# Reshaping a nanobody against a bacterial nucleotidyltransferase domain

A tyrosine sits among methionines and a phenylalanine on one helix of our target, a bacterial nucleotidyltransferase domain-containing protein. That helix, a neighbouring helix and a nearby strand formed much of the site for a nanobody binder. All structures were modelled, and whether a change strengthened, weakened or preserved binding was decided by computation, not measurement.

Target: MNIINELVKIAKLDKEILALILFGSITRQENLNDSDVDICIILKSREYSAKHLSYKKLKYLKEFNLDIQIFQQLPIYIKKRVMKEGKILFCKDEDEMYKIAFKTMEEFTDFEHIYRDYLKEVAHAG

Starting nanobody: QVQLVESGGGLVQPGRSLRLSCAASGYTYPVIYMAWYRQAPGKQRELVASIMLFLLPDYADSVKGRFTISRDNGKNTVYLQMNSLKPEDTAVYYCNVGDSRYWGQGTQVTVSS

Folding the sequences together gives this model.
Amino acid sequence: MNIINELVKIAKLDKEILALILFGSITRQENLNDSDVDICIILKSREYSAKHLSYKKLKYLKEFNLDIQIFQQLPIYIKKRVMKEGKILFCKDEDEMYKIAFKTMEEFTDFEHIYRDYLKEVAHAG
Amino acid sequence: QVQLVESGGGLVQPGRSLRLSCAASGYTYPVIYMAWYRQAPGKQRELVASIMLFLLPDYADSVKGRFTISRDNGKNTVYLQMNSLKPEDTAVYYCNVGDSRYWGQGTQVTVSS
């Protein structure tokens, strides 16, 4: 966990970062295993270009040998997993985090309804 | 090693209250998602209430206004306050942490008419 502690120290100094979330298979069941650890960086709410997000991700991947993701780049079903399976390493602003979490769960609910409707159609057609 | 220990169940008369607790040990950091499920004999396990850090709780329709989920900030402990209990609330109650597939033994709630 020394590498996690170093990441936290550096990430706290990054003004664009809102929160750092530990997630993945290790958060679901078992003791920490560095090969299974996923780190999700949640950036503050604003518009980011795809290039900016990728640069931010590469900045941290170059310095840390961890599986690092940027929340804003993730598909909605992975964003939901981050929120439901995740553990908080730090969060700079709880009100902003509330808005992001609420939007994520709301968007996932919309996705889930569409997906369930699709499965019902496939089941009846088959 | 993650461990879930549910407690607070018992035998009560309709209209009475119970408070369930779940201690989730083996976690270093605050877990975002915690929930209570229940399973009546011969039925599937169903979601009763859930709470995410930073969000308002969510409830099954059958328990809205009667049950309240809460959590201890800084600890991975979740509670379920169950008021105005009905016989149909009879079940084994399980907590869930992090939307995990791991389940504890649960705590039995029996509401006897």

Numbering runs sequentially along each chain, not by an antibody scheme. Each step made replacements in the nanobody and was compared with the current lead, the best design up to then.

Step 1. Tyr29→Val, Phe54→Leu and Gly98→Leu came together. Tyr29 in CDR1 had rested on target Leu22, Lys87 and Leu89, Phe54 in CDR2 on Ile88, Cys91, Met97 and Tyr98, and Gly98 in CDR3 had grazed Lys84 and Glu85. The variant was predicted to be a much weaker binder than the starting design. It had no reliable placement; losing both rings may have removed too much packing.

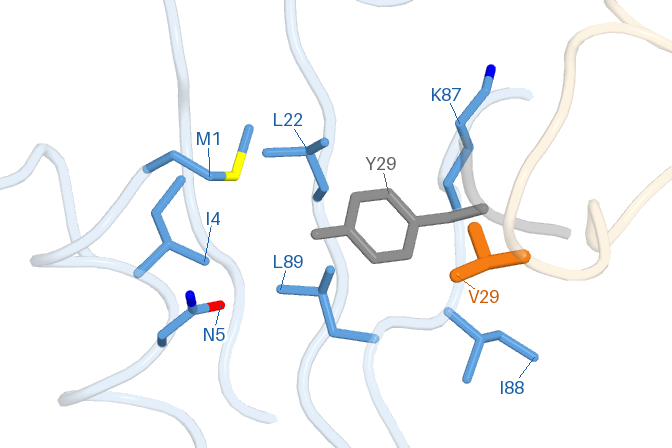
Tyr29→Val near target Leu22, Lys87 and Leu89, with the old side chain gray, the new one orange and target residues blue. Only one of the repeated predictions is pictured each time, with dashes for its possible hydrogen bonds; the description keeps to bonds found in a majority of the models.

Step 2. Next came Tyr29→Phe, Phe54→Tyr and Leu55→Tyr, where Leu55 had touched target Tyr98, Ala101 and Phe102. With these, predicted binding weakened sharply. Phe29 lost target Lys87, Tyr54 traded Cys91 for Glu94, and Tyr55 lay against Phe102 and Met105. The added hydroxyls may have suited this greasy surface poorly, though no replacement was isolated.

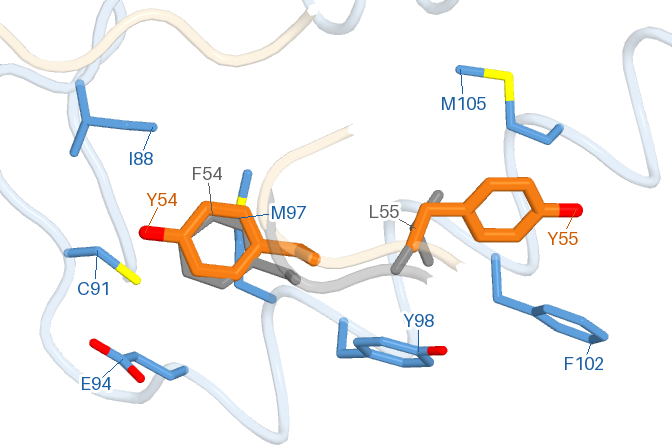
Phe54→Tyr and Leu55→Tyr beside target Ile88, Glu94, Tyr98 and Phe102.

Step 3. Met52→Ile changed a CDR2 residue lying against target Met83 and Met105. The variant's affinity was estimated to be lower than the current lead's. Ile52 kept only Met105, and binder Phe54 lost target Ile88 and Cys91. The shorter, branched chain probably lacked methionine's reach.

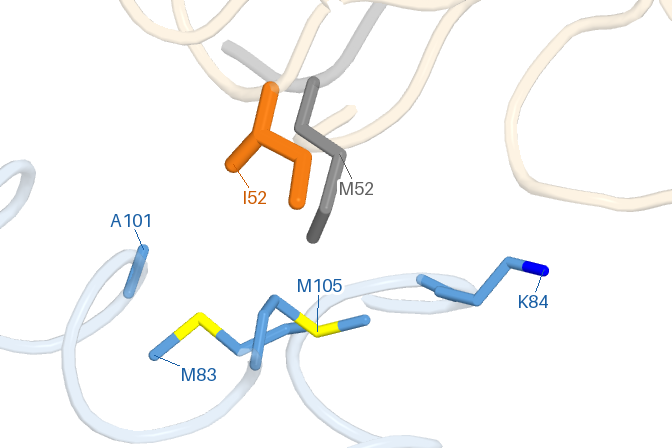
Met52→Ile with target Met83 and Met105.

Step 4. Val31→Glu, Tyr33→Phe and Leu53→Gly altered residues that had met target Lys87, Lys84 and, faintly, Ile88, respectively. Following these replacements, computed binding was greatly reduced. No dependable pose emerged, leaving the cause unclear.

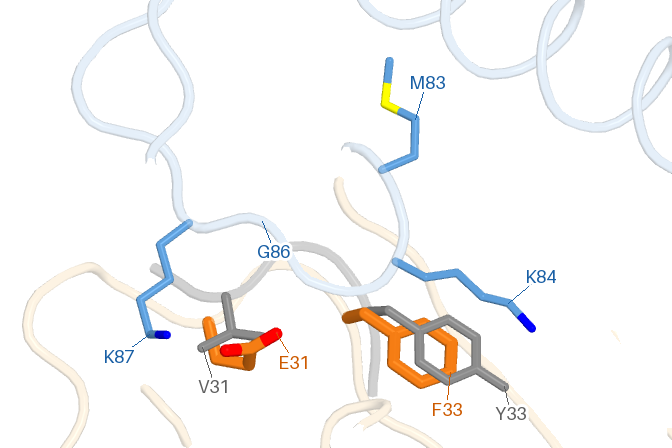
Tyr33→Phe and Val31→Glu, laid onto the earlier pose near target Lys84 and Lys87.

Step 5. Pro30→Arg joined Met52→Ile and Leu55→Gly. Pro30 had formed a backbone hydrogen bond with target Ile88, while the other two lay on the helical surface. The variant was expected to bind less tightly than the current lead. Arg30 kept that bond and added a salt bridge to target Glu94, but the pose shifted. Gly55's backbone bonded to target Tyr98, and binder Phe54 left Ile88, Cys91 and Met97. Lost packing may have outweighed the new polar contacts.

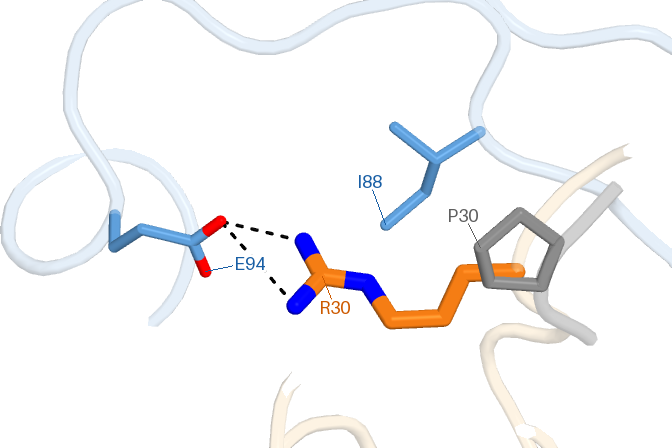
Pro30→Arg with target Ile88 and Glu94.

Step 6. Phe54→Trp enlarged the ring lying against target Ile88, Cys91, Met97 and Tyr98. It was judged likely neutral for binding, and was not kept. Trp54 reached target Met83 and Ala101 and hydrogen-bonded to Glu94, but gave up Cys91, while binder Tyr29 lost Lys87. Gains and losses apparently cancelled.

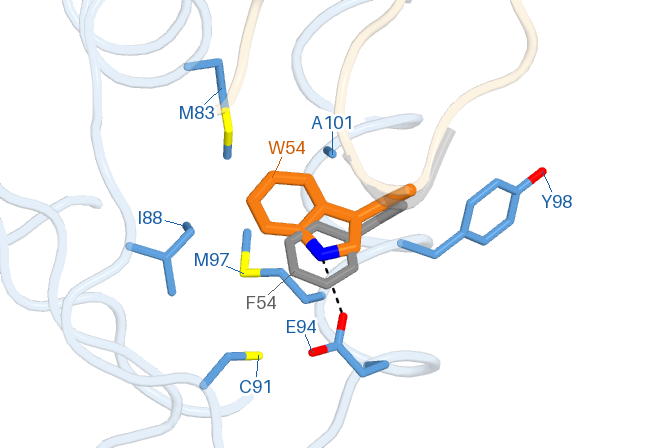
Phe54→Trp among target Met83, Ile88, Glu94, Met97 and Tyr98.

Step 7. Ile32→Val was combined with Tyr33→Arg and Ser100→Asp. Ile32 had nestled among target Ile21, Met83, Gly86 and Ile88, bonding backbone to backbone with Gly86. Tyr33 had leaned on target Lys84, and Ser100 had brushed Arg28. The variant was predicted to be a far weaker binder. Its placement was uncertain; a smaller anchor and a positive charge beside Lys84 were both plausible liabilities.

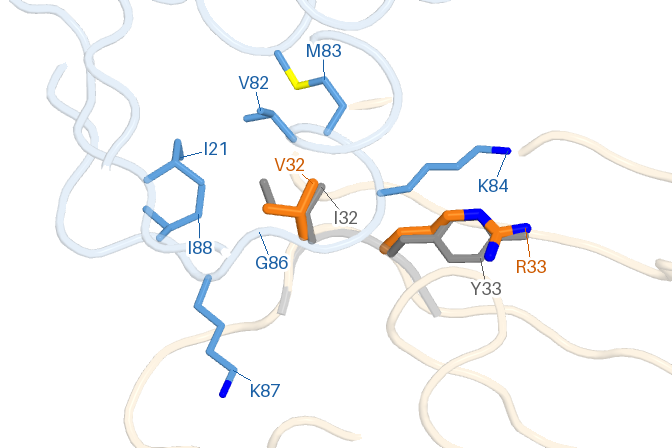
Ile32→Val and Tyr33→Arg near target Ile21, Met83, Lys84 and Ile88.

Step 8. Tyr33→Phe returned with Leu56→Ile and Gly98→Asn. Tyr33 had touched target Lys84, Leu56 had skimmed Tyr98, and Gly98 had lain near Lys84 and Glu85. With this trio, modelled binding weakened severely. No credible pose was found to explain the loss.

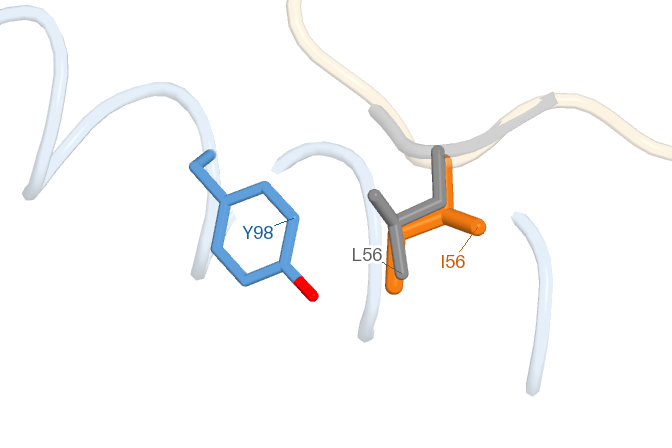
Leu56→Ile, laid onto the earlier pose beside target Tyr98.

Step 9. Ser100→Val altered a CDR3 residue that had only brushed target Arg28. Affinity was estimated to be far below the current lead's. The complex could not be placed reliably. So faint a contact did not explain this, though the loop's shape may have depended on serine.

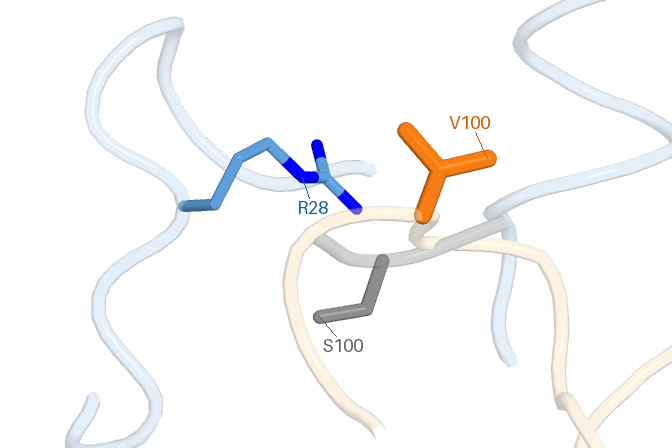
Ser100→Val near target Arg28.

Step 10. Pro30→Leu, Tyr33→Thr and Phe54→Pro changed the residues at target Ile88, Lys84 and the Met97–Tyr98 patch. Following them, predicted binding was enhanced, and all three entered the new lead. Leu30 kept the backbone bond, and Thr33 still touched target Lys84 while hydrogen-bonding to Met83's backbone. Pro54 met only target Tyr98, but binder Leu53 gained Met97 and Tyr98, and Leu56 gained Ala101. The new bond and a reseated CDR2 may both have helped.

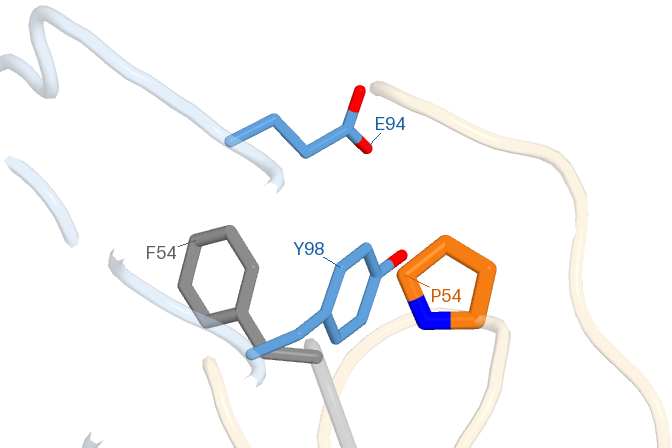
Phe54→Pro beside target Glu94 and Tyr98, with the old binder laid onto the new pose.

Step 11. Val31→Pro replaced a residue resting on target Lys87. The variant was expected to bind less tightly than the current lead. Pro31 kept that contact and binder Val97's backbone bonded to Lys87, but binder Asp99 moved away from target Lys84 and Glu85. With those changes pulling both ways, the cause was unclear.

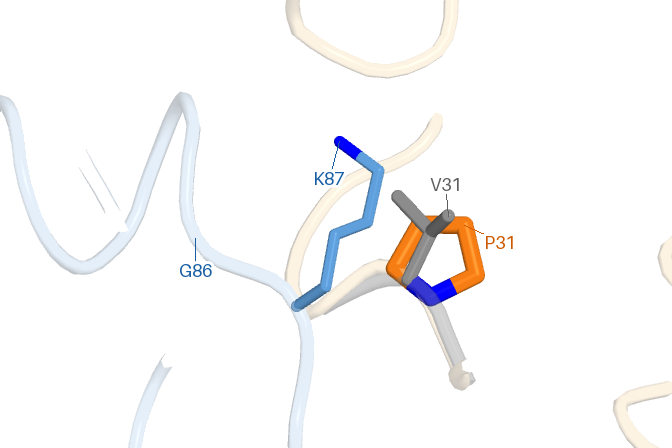
Val31→Pro with target Gly86 and Lys87.

Step 12. Val31→Ala came with Gly98→Phe and Asp99→Lys. Val31 had touched target Lys87, Gly98 had grazed Arg28, Lys84 and Glu85, and Asp99 had formed a salt bridge with Lys84, close to the like-charged Glu85. The set was judged likely to be highly detrimental to binding. Phe98 met target Lys84 and Lys99 met Glu85, but the bridge vanished, Ala31 hardly reached Lys87, and binder Tyr27 and Tyr29 lost Lys87 and Leu89, respectively. A looser grip on the strand may have contributed.

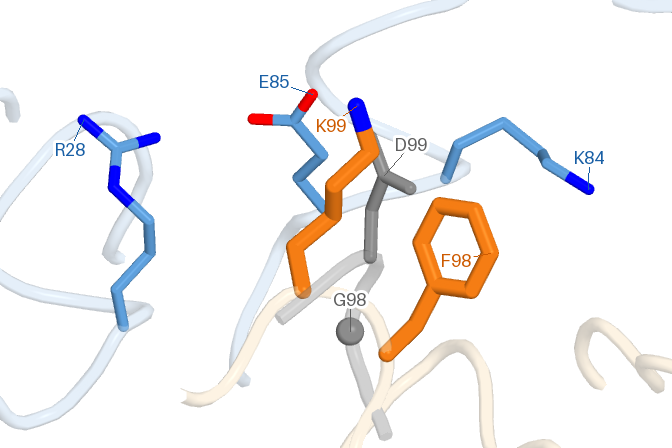
Asp99→Lys and Gly98→Phe near target Arg28, Lys84 and Glu85.

Step 13. Leu55→Ile changed a side chain that by then leaned only on target Tyr98. The variant was predicted to be a stronger binder and became the current lead. Ile55 had the same partner, so the contacts offered no explanation; its branching may have fitted the ring better or steadied the loop.

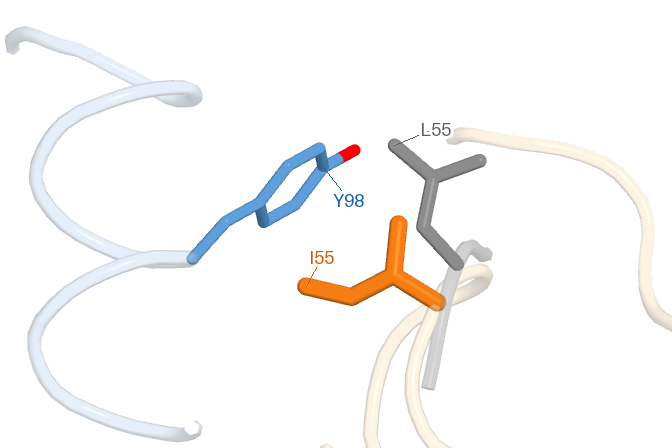
Leu55→Ile against target Tyr98.

Step 14. Ser100→Arg, Arg101→Lys and Tyr102→Thr rewrote part of CDR3. Ser100 now lay against target Arg28 and hydrogen-bonded to its backbone, Arg101 grazed Arg28, and Tyr102 skimmed Arg28 and Gln29. With these, computed binding weakened. None of the new residues held a lasting contact, and binder Asp99 lost its bridge to target Lys84. Arg100 may have been repelled by target Arg28.

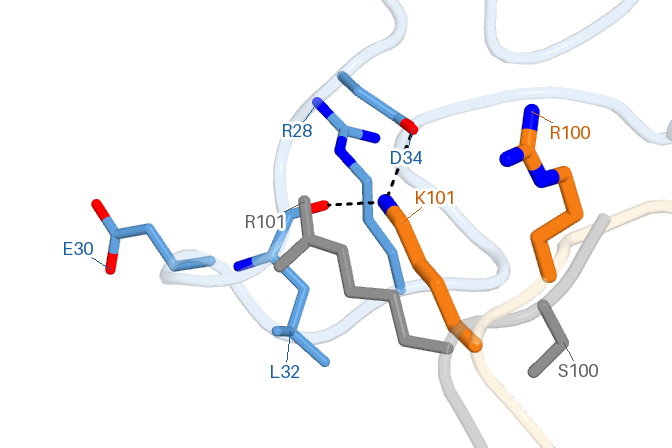
Arg101→Lys and Ser100→Arg near target Arg28, Glu30, Leu32 and Asp34.

Step 15. Leu30→Trp, Ile32→Thr and Pro54→Arg changed the residues bonded to the backbones of target Ile88 and Gly86, and one resting on Tyr98. Affinity was estimated to be much lower than the current lead's. No trustworthy pose remained. Polar threonine in Ile32's hydrophobic niche was one suspect among the three.

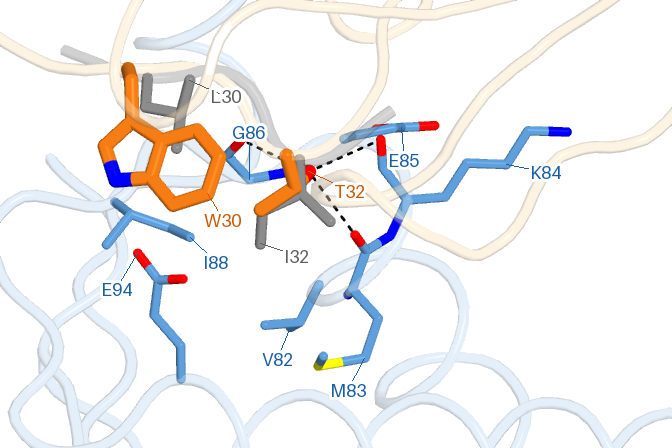
Ile32→Thr and Leu30→Trp near target Met83, Gly86, Ile88 and Glu94.

Step 16. Leu30→Arg, Val31→Pro and Met52→Ile altered residues that had contacted target Ile88, Lys87, and Met83 with Met105, respectively. Following them, predicted binding was enhanced, and all three were kept. Arg30 preserved the backbone bond and formed a salt bridge with target Glu94. Pro31 only skimmed target Gly86 and Lys87, and Ile52 kept just Met105. Binder Tyr29 gained Leu22 and Leu56 gained Met105, while Asp99 lost its bridge. Pro31 and Ile52 had each scored as setbacks alone in earlier leads, which pointed to Arg30, but it was never tested singly.

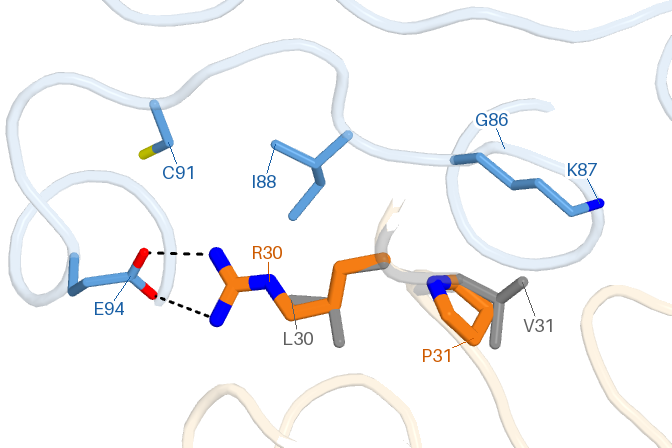
Leu30→Arg and Val31→Pro with target Gly86, Lys87, Ile88 and Glu94.

Step 16 gave the best design overall, with a confidently modelled interface and far better predicted binding than the start. It carried Arg30, Pro31, Thr33, Ile52, Pro54 and Ile55.

Final nanobody: QVQLVESGGGLVQPGRSLRLSCAASGYTYRPITMAWYRQAPGKQRELVASIILPILPDYADSVKGRFTISRDNGKNTVYLQMNSLKPEDTAVYYCNVGDSRYWGQGTQVTVSS

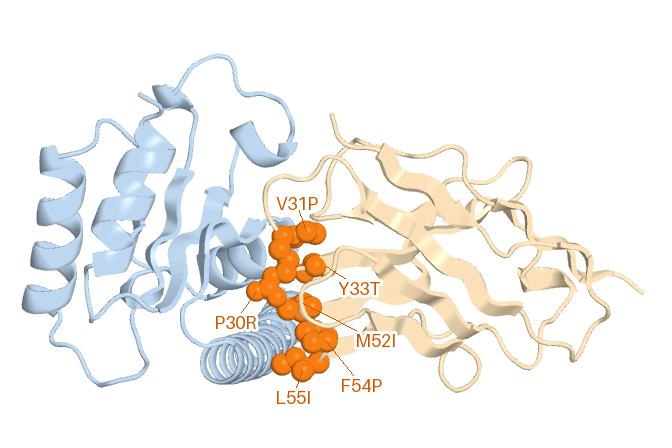
The final complex, with the target pale blue, the binder pale orange and side chains that differ from the start as orange spheres.

For this target, the predictions favor a CDR1 whose backbone pairs with target Gly86 and Ile88 through binder positions 32 and 30. Around that pairing, they favor hydrophobic Ile32 against target Ile21, Met83 and Ile88, and tyrosines at 27 and 29 covering Lys87, Leu22 and Leu89. The best combination added a positive side chain at 30 for target Glu94 and a small hydroxyl at 33 for Met83's backbone.

The target helix from Met97 to Met105 was best served in the models by nonpolar, non-aromatic residues at binder positions 52 to 56, notably Ile55 on target Tyr98. Extra bulk at 54 brought no predicted gain. The predictions argue for keeping Ser100 and, less firmly because they came only in combinations, for avoiding a smaller or polar residue at 32, a replacement for Gly98, and added positive charge facing target Arg28 or Lys84.